Client: How does the starting nanobody sit on its target, a bacterial histidine phosphatase family protein?

Target: MLTYKIHILRHGLTQANLEGRYIGRSDPPLCEQGRAQIRELVAECEYPSVQHVYTSPLLRARQTAEMIYPSQEQEAVDKLRELDFGDFEGRTAAQLEHDEAFRAWIAAPPSARTPNGESGTDLLGRAVEALAYIFAQMMEQRMTDVAVVTHGTLIMNLLAAMGLPQRGLLRWNTQPGAGYTLLLTPQMWMRDRKFEVYGQIPFRCM

Nanobody: QVQLVESGGGLVQAEGSLRLSCLVSGDINPFYEMGWYRQAPGKQREFVARINFGGGITYADSVRGRFTISKDNSKKTLYLQMGSLQPEDTAVYYCRLVGSRTYWGQGTQVTVSS

Predicted starting complex, target first:
């Protein structure tokens, strides 16, 4: 029986991230500080060796994958996109401080829908479909290690819902360029829709 | 209910180092910002460092290059690594979290002797 590893990573910093702006469907590139941080991580730490790289189609994820896995071709998976923040896209919390919809949303449970955007439930549903597709490909092609370069909100929701040990969303908040190795078996996935969160990546950092 | 508990303060010689910690308890919306502020005797509370939910980091000019803010997601803990400490850094240091509301910790005393 093969144990399968999915190495899921958050993209590097964009200028919007530096400014504290909500970005989901917006497609900004990595900023120079973000690229410098990824270069430092690659130079000082270890990322797992992988047989294939899946990415969100958004530029920031593709650029991050290119920097971490430059020798690997990328397969874009649409369902790996970040949460669509709807009307809040491009805005900061400070800019939205007196916006009634924002105040209601930020006070609501983490799965609540943004105006004209996605709920955490919508995001989780498509993230599970993406993971199912990737896992099926791994089994069919006998790939034991793959990378998935995606976004912070997607990682938090996926791991909070399906990861073992069970932890809340806050515990799965992920730094740019970092992530987790997920361990999957056919039995665990088919019976329980669960995976183990094995360890953090990158590792062995100076 | 969200609570913030600082630790790691103390007395240290000039040019020394300290690491402050802030443990977050309770359930919060993940789109929060966290930071460190400080208040010296007779002065207003002033900004030190912050990390926003997107991972952007900002430092006050007076501490840039000497202090490093970071967080450990698995422990729900915010850190402030303070190096090259000077007597002017003597203050009560407060952890701040901005989510649906603003939360403050109780503060931890840092005293830097010459």
């Amino acid at each position: 029986m093969l144990t399968y590893k999915i190495h899921i990573l958050r993209h590097g910093l964009t200028q919007a991230n530096l400014e504290g702006r909500y970005i989901g469907r917006s497609d900004p590139p990595l900023c120079e500080q973000g690229r410098a941080q990824i270069r430092e991580l690659v130079a000082e730490c270890e990322y797992p060796s992988v047989q294939h790289v899946y990415t969100s189609p958004l530029l920031r994820a593709r650029q991050t994958a290119e920097m971490i896995y430059p020798s690997q071709e990328q397969e874009a998976v649409d369902k790996l996109r970040e949460l669509d923040f709807g009307d809040f896209e491009g805005r900061t919390a400070a800019q939205l401080e007196h916006d009634e919809a924002f105040r209601a949303w930020i006070a609501a449970p983490p799965s609540a829908r943004t105006p004209n955007g996605e709920s955490g439930t919508d995001l989780l549903g498509r993230a599970v479909e993406a993971l199912a597709y990737i896992f099926a490909q791994m089994m069919e092609q006998r790939m034991t290690d793959v990378a998935v370069v995606t976004h912070g909100t997607l990682i938090m929701n996926l791991l909070a819902a399906m990861g073992l040990p069970q932890r809340g969303l806050l515990r799965w908040n992920t730094q740019p360029g970092a992530g987790y190795t997920l361990l999957l078996t056919p039995q665990m996935w088919m019976r329980d829709r669960k995976f183990e969160v094995y360890g953090q990546i990158p590792f062995r950092c100076m | 209910q969200v609570q913030l508990v600082e630790s790691g303060g103390g007395l240290v010689q000039a040019e020394g180092s300290l690491r402050l910690s802030c443990l977050v308890s309770g359930d919060i919306n993940p789109f929060y910002e966290m930071g460190w502020y400080r208040q010296a005797p007779g002065k207003q509370r002033e900004f030190v460092a912050r990390i926003n939910f997107g991972g952007g980091i900002t430092y006050a000019d007076s501490v840039r290059g000497r202090f490093t803010i970071s967080k450990d997601n698995s422990k729900k803990t915010l850190y402030l690594q303070m190096g090259s400490l000077q007597p002017e850094d003597t203050a009560v240091y407060y952890c701040r979290l901005v989510g649906s509301r603003t939360y403050w910790g109780q503060g931890t005393q840092v005293t830097v002797s010459s």

Consultant: All structures and effects here come from a prediction model, so real binding may differ. Numbering runs sequentially along each chain, without an antibody scheme.

In CDR1, Phe31 nestles among the target's Tyr22, Phe85, Trp105 and Thr153. Pro30 meets target Pro110 and Met156, Ile28 and Tyr32 rest on target Leu170, and Asn29 hydrogen-bonds to the target's Ile106 backbone. In CDR2, Asn52 bonds to the backbone of target Asn17 and Leu18, Phe53 lies against target Tyr22, and the Gly54 backbone bonds to target Arg10. Framework residues reach target Leu170, Arg171, Asn173 and Gln175, while Ser100 in CDR3 touches target Ile106 and Ala107.

Client: Taking that as the working design, what does P30M+F31V+S100V do?

Consultant: It is expected to reduce affinity sharply, and the mutant has no reliable placement. Valine probably cannot fill the aromatic pocket of Phe31, and methionine lacks Pro30's rigidity, but no replacement can be blamed individually.

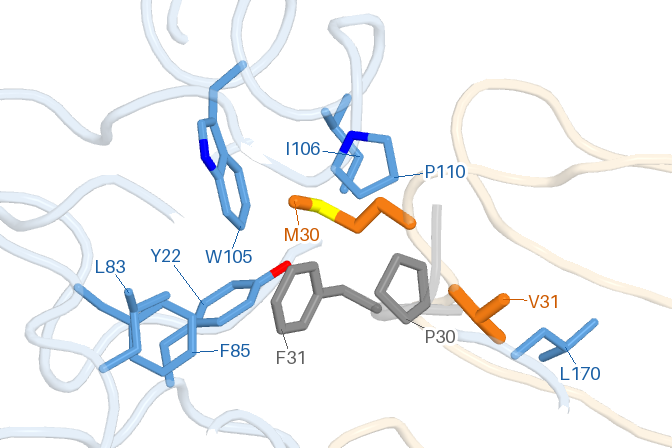
F31V and P30M overlaid on the earlier pose near target Tyr22, Phe85 and Trp105, with old side chains gray, new ones orange and target residues blue. Only one of the repeated predictions is pictured each time, with dashes for its possible hydrogen bonds; the discussion ignores those that don't recur across predictions.

Client: What about R101S?

Consultant: Affinity is expected to stay about the same. Neither arginine nor serine makes lasting target contact at this CDR3 position, so the charge seems dispensable. The working design stands.

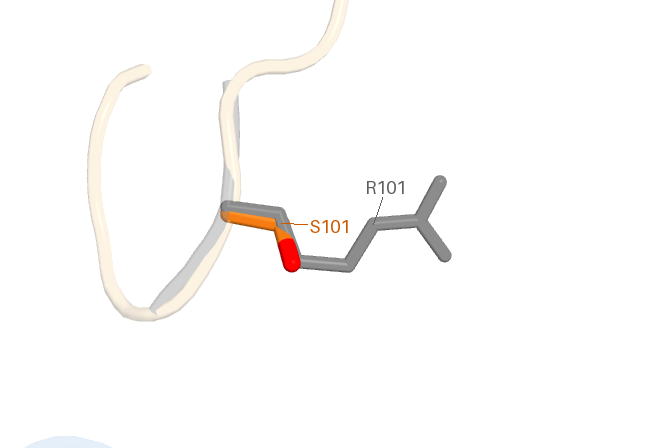
R101S, with no target residue close enough to draw.

Client: And F31H?

Consultant: This single replacement is expected to reduce affinity greatly, leaving no dependable pose. Histidine is still a ring, but smaller and more polar, which suggests that the pocket of target Tyr22, Phe85 and Trp105 needs a hydrophobic one.

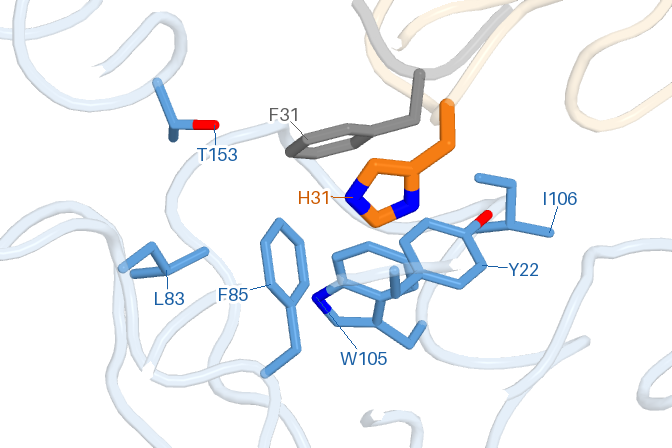
F31H overlaid on the earlier pose near target Tyr22, Phe85 and Trp105.

Client: How does I28W+I51T+G99S fare?

Consultant: A large reduction in affinity is expected, with the binding position uncertain. Tryptophan may be too bulky where Ile28 meets target Leu170. Ile51 and Gly99 only graze target Gln175 and Ile106 respectively, though they could matter for loop shape. The mutant is set aside.

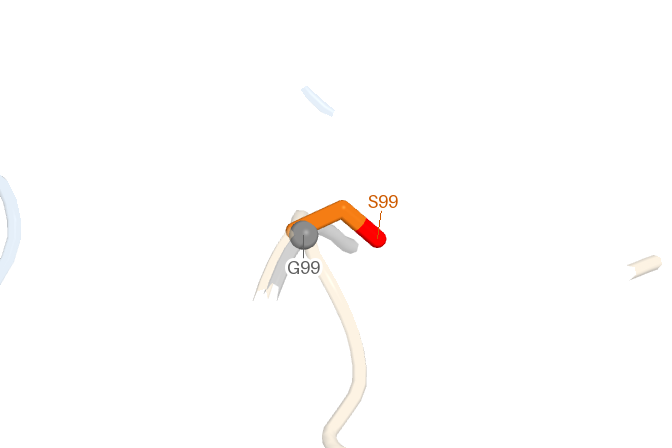
G99S overlaid on the earlier pose, with no target residue close enough to draw.

Client: What happens with I28V+N29I+F31M?

Consultant: The combination is expected to reduce affinity severely, and no trustworthy complex emerges. It shortens the side chain against target Leu170, removes the amide beside target Ile106 and takes away the Phe31 ring. Any of these could contribute, so the starting design stays.

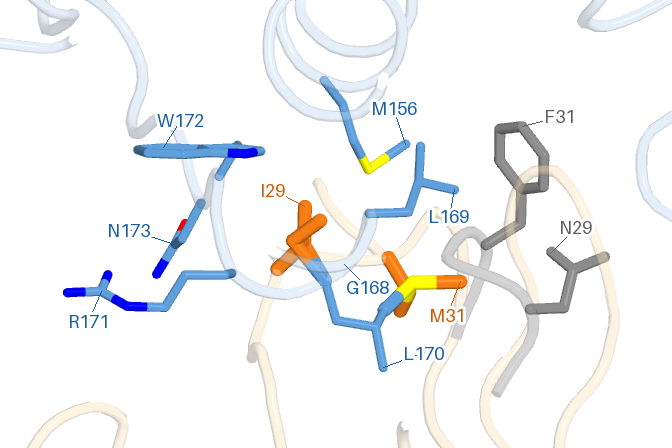
F31M and N29I with target Met156, Leu169, Leu170 and Arg171.

Client: What of Y32H+G55M+S100A?

Consultant: This is expected to enhance affinity, and it becomes the working design. Gly55 only skims the target, whereas Met55 lies against target Gln175 and Pro176. His32 and Ala100 keep their predecessors' contacts. Framework Asn73 shifts its hydrogen bond from the backbone of target Asn173 to that of Leu170, and Lys76 leaves target Arg171. The added surface at 55 is a plausible cause, though not isolated.

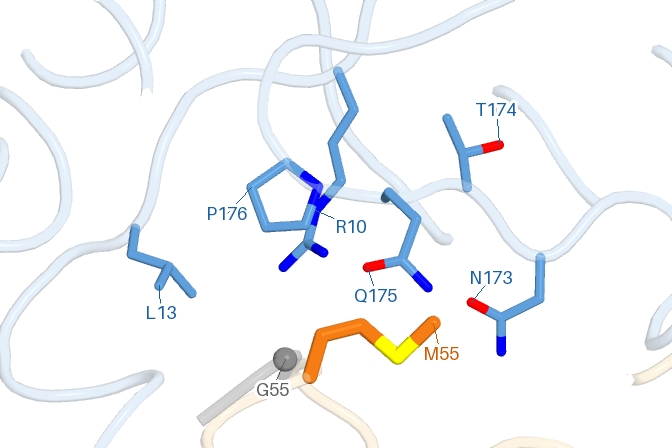
G55M with target Arg10, Gln175 and Pro176.

Client: How about F53L+M55Q+A100L?

Consultant: Expect it to reduce affinity heavily, with no convincing pose. Phe53 gives up its ring against target Arg21 and Tyr22, position 55 turns more polar, and leucine may crowd target Ile106 and Ala107. Their shares are unknown, and none is kept.

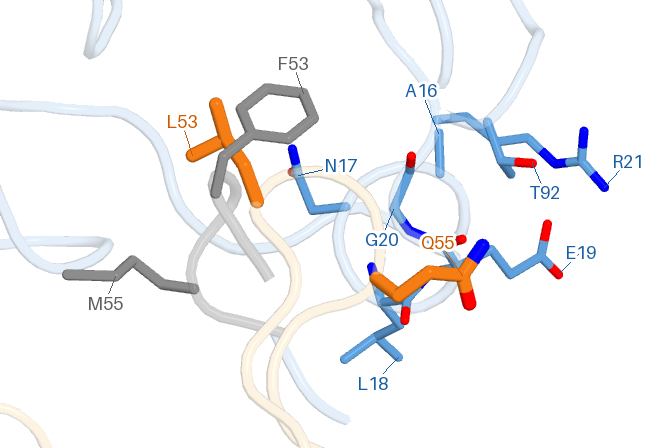
M55Q and F53L overlaid on the earlier pose near target Asn17, Leu18 and Arg21.

Client: And F31H+G54R+M55G?

Consultant: This mutant is also expected to reduce affinity greatly and cannot be placed reliably. F31H alone may be enough, given its earlier result. In addition, Arg54 would bring positive charge toward target Arg10, and Gly55 gives up methionine's contacts.

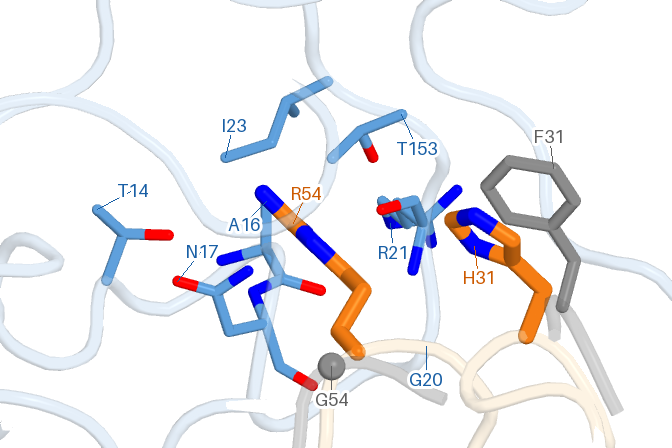
F31H and G54R overlaid on the earlier pose near target Asn17, Arg21 and Thr153.

Client: What does M55W do?

Consultant: Tryptophan is expected to enhance affinity, and it joins the working design. Like methionine it covers target Gln175 and Pro176, but it also reaches Thr174 and hydrogen-bonds to Asn173 and the Thr174 backbone. Phe53 takes over from Asn52 in touching target Gly20, and Asn73 loses its bond to target Leu170. As the only replacement, Trp55 earns the credit, probably because a broad ring with a hydrogen-bond donor suits this partly polar loop.

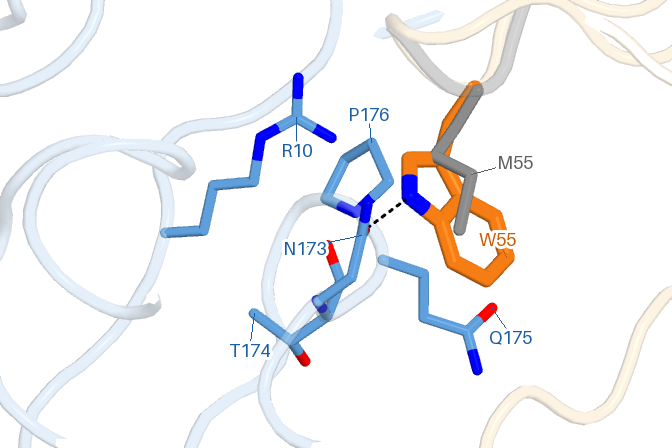
M55W with target Asn173, Thr174, Gln175 and Pro176.

Client: What about A100S?

Consultant: No appreciable change in affinity is expected. Alanine here touches target Ala107, and serine touches Ile106 as well. Either small residue seems acceptable, and the working design retains alanine.

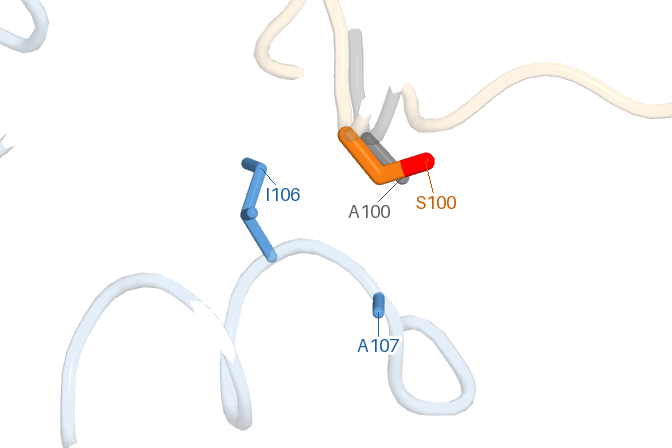
A100S with target Ile106 and Ala107.

Client: How does G99L+A100G+R101S fare?

Consultant: It is expected to enhance affinity, so all three replacements carry forward. Leu99 sits against target Ile106, which glycine only brushed. Gly100 gives up target Ala107, and Ser101 stays clear of the target. Elsewhere, Pro30 trades target Pro110 for Leu169, Asn52 regains target Gly20, and Asn73 bonds to target Asn173. Since R101S was neutral earlier, the likely source is leucine's hydrophobic contact, perhaps helped by a more flexible neighbor.

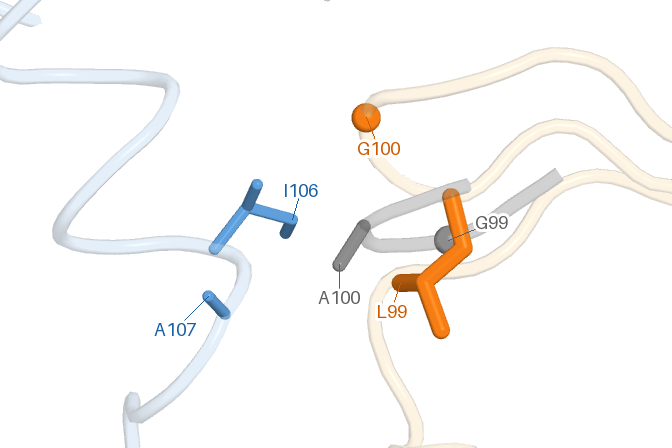
A100G and G99L with target Ile106 and Ala107.

Client: And P30Y+G56Q+G100D?

Consultant: These are expected to reduce affinity steeply, and the pose becomes doubtful. Tyrosine may not fit where Pro30 meets target Met156 and Leu169. Gln56 adds bulk near target Leu13, Asn17 and Leu18, and Asp100 adds charge beside hydrophobic target Ile106. The causes cannot be separated, and none is adopted.

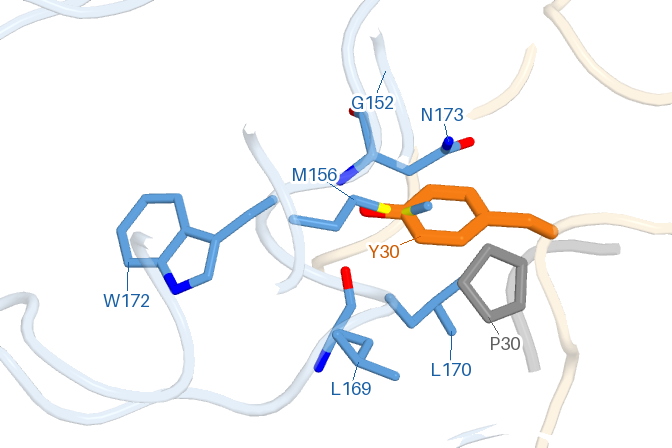
P30Y overlaid on the earlier pose near target Met156, Leu169 and Leu170.

Client: What happens with F31Y+F53M+L99I?

Consultant: The mutant is expected to reduce affinity, though less drastically. Tyr31 keeps the aromatic contacts and adds a hydrogen bond to target Thr153. Met53 keeps target Tyr22 but swaps Gly20 for Arg21, Ile99 only just reaches target Ile106, and framework Ser74 gains contact with target Arg171. Poorer fit at 53 or 99, or the cost of burying a hydroxyl, may outweigh the new bond. The working design holds.

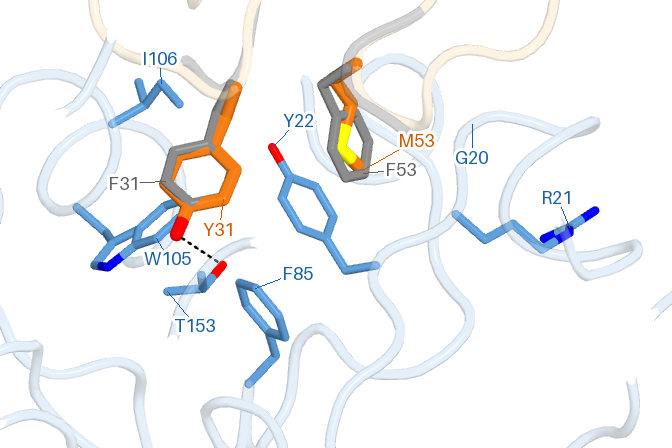
F31Y and F53M with target Arg21, Tyr22, Phe85, Trp105 and Thr153.

Client: What of P30Y+N52F+G54D?

Consultant: Together they are expected to reduce affinity substantially, with no credible placement. Pro30 is again enlarged, and phenylalanine cannot make Asn52's side-chain hydrogen bonds to target Asn17 and Leu18. Aspartate might seem a match for target Arg10, but any benefit is hidden in this combination.

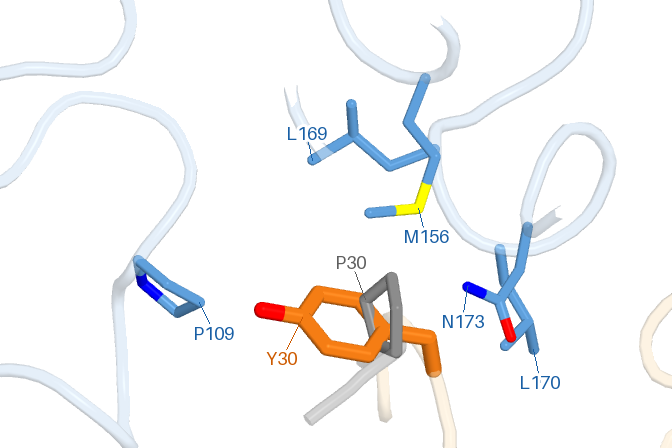
P30Y overlaid on the earlier pose near target Met156, Leu169 and Asn173.

Client: And P30F+F31H+F53R?

Consultant: Once more, a large reduction in affinity is expected, and the pose is unresolved. F31H could account for it, although Phe30 may also crowd target Met156 and Leu169, and Arg53 replaces the ring beside target Gly20 and Tyr22 with a charge.

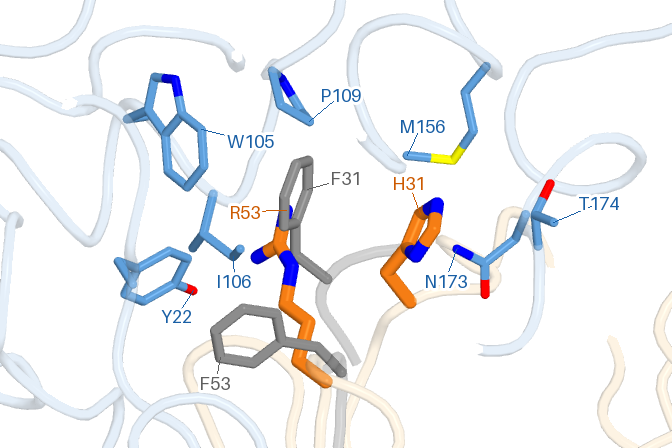
F31H and F53R overlaid on the earlier pose near target Tyr22, Trp105 and Met156.

Client: Which design is best overall?

Consultant: The one carrying Y32H+G55W+G99L+S100G+R101S. It has a confidently modelled interface and is expected to enhance affinity greatly over the start.

Final sequence: QVQLVESGGGLVQAEGSLRLSCLVSGDINPFHEMGWYRQAPGKQREFVARINFGWGITYADSVRGRFTISKDNSKKTLYLQMGSLQPEDTAVYYCRLVLGSTYWGQGTQVTVSS

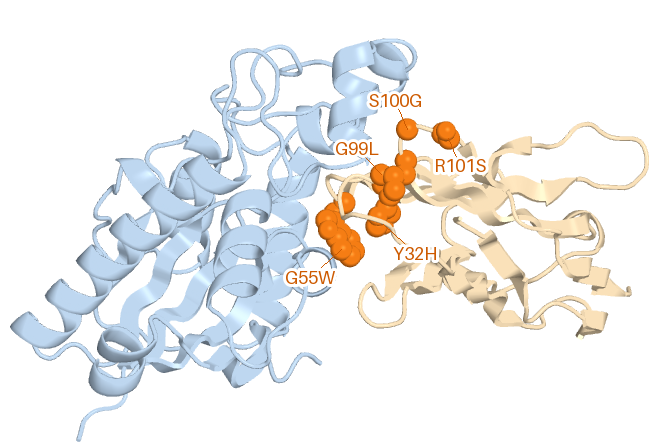
The whole final complex, with the target pale blue, the binder pale orange and side chains that differ from the start as orange spheres.

Client: So what does this target want from a binder?

Consultant: The predictions favor phenylalanine at binder position 31, among target Tyr22, Phe85 and Trp105, and tryptophan at 55, along target Asn173 to Pro176. Single replacements support both. Leucine at 99 against target Ile106 also looks favorable, with a small residue at 100, while 101 accepts arginine or serine.

On evidence from combined replacements only, they favor keeping hydrophobic Ile28 and compact Pro30 against the target's Met156, Leu169 and Leu170 patch, the hydrogen-bonding Asn29 and Asn52, aromatic Phe53 by target Tyr22, and Gly54 by target Arg10. They argue most clearly against histidine at 31, and more tentatively against nonaromatic residues there, bulk at 28 or 30, and large or charged side chains at 54, 56 or 100.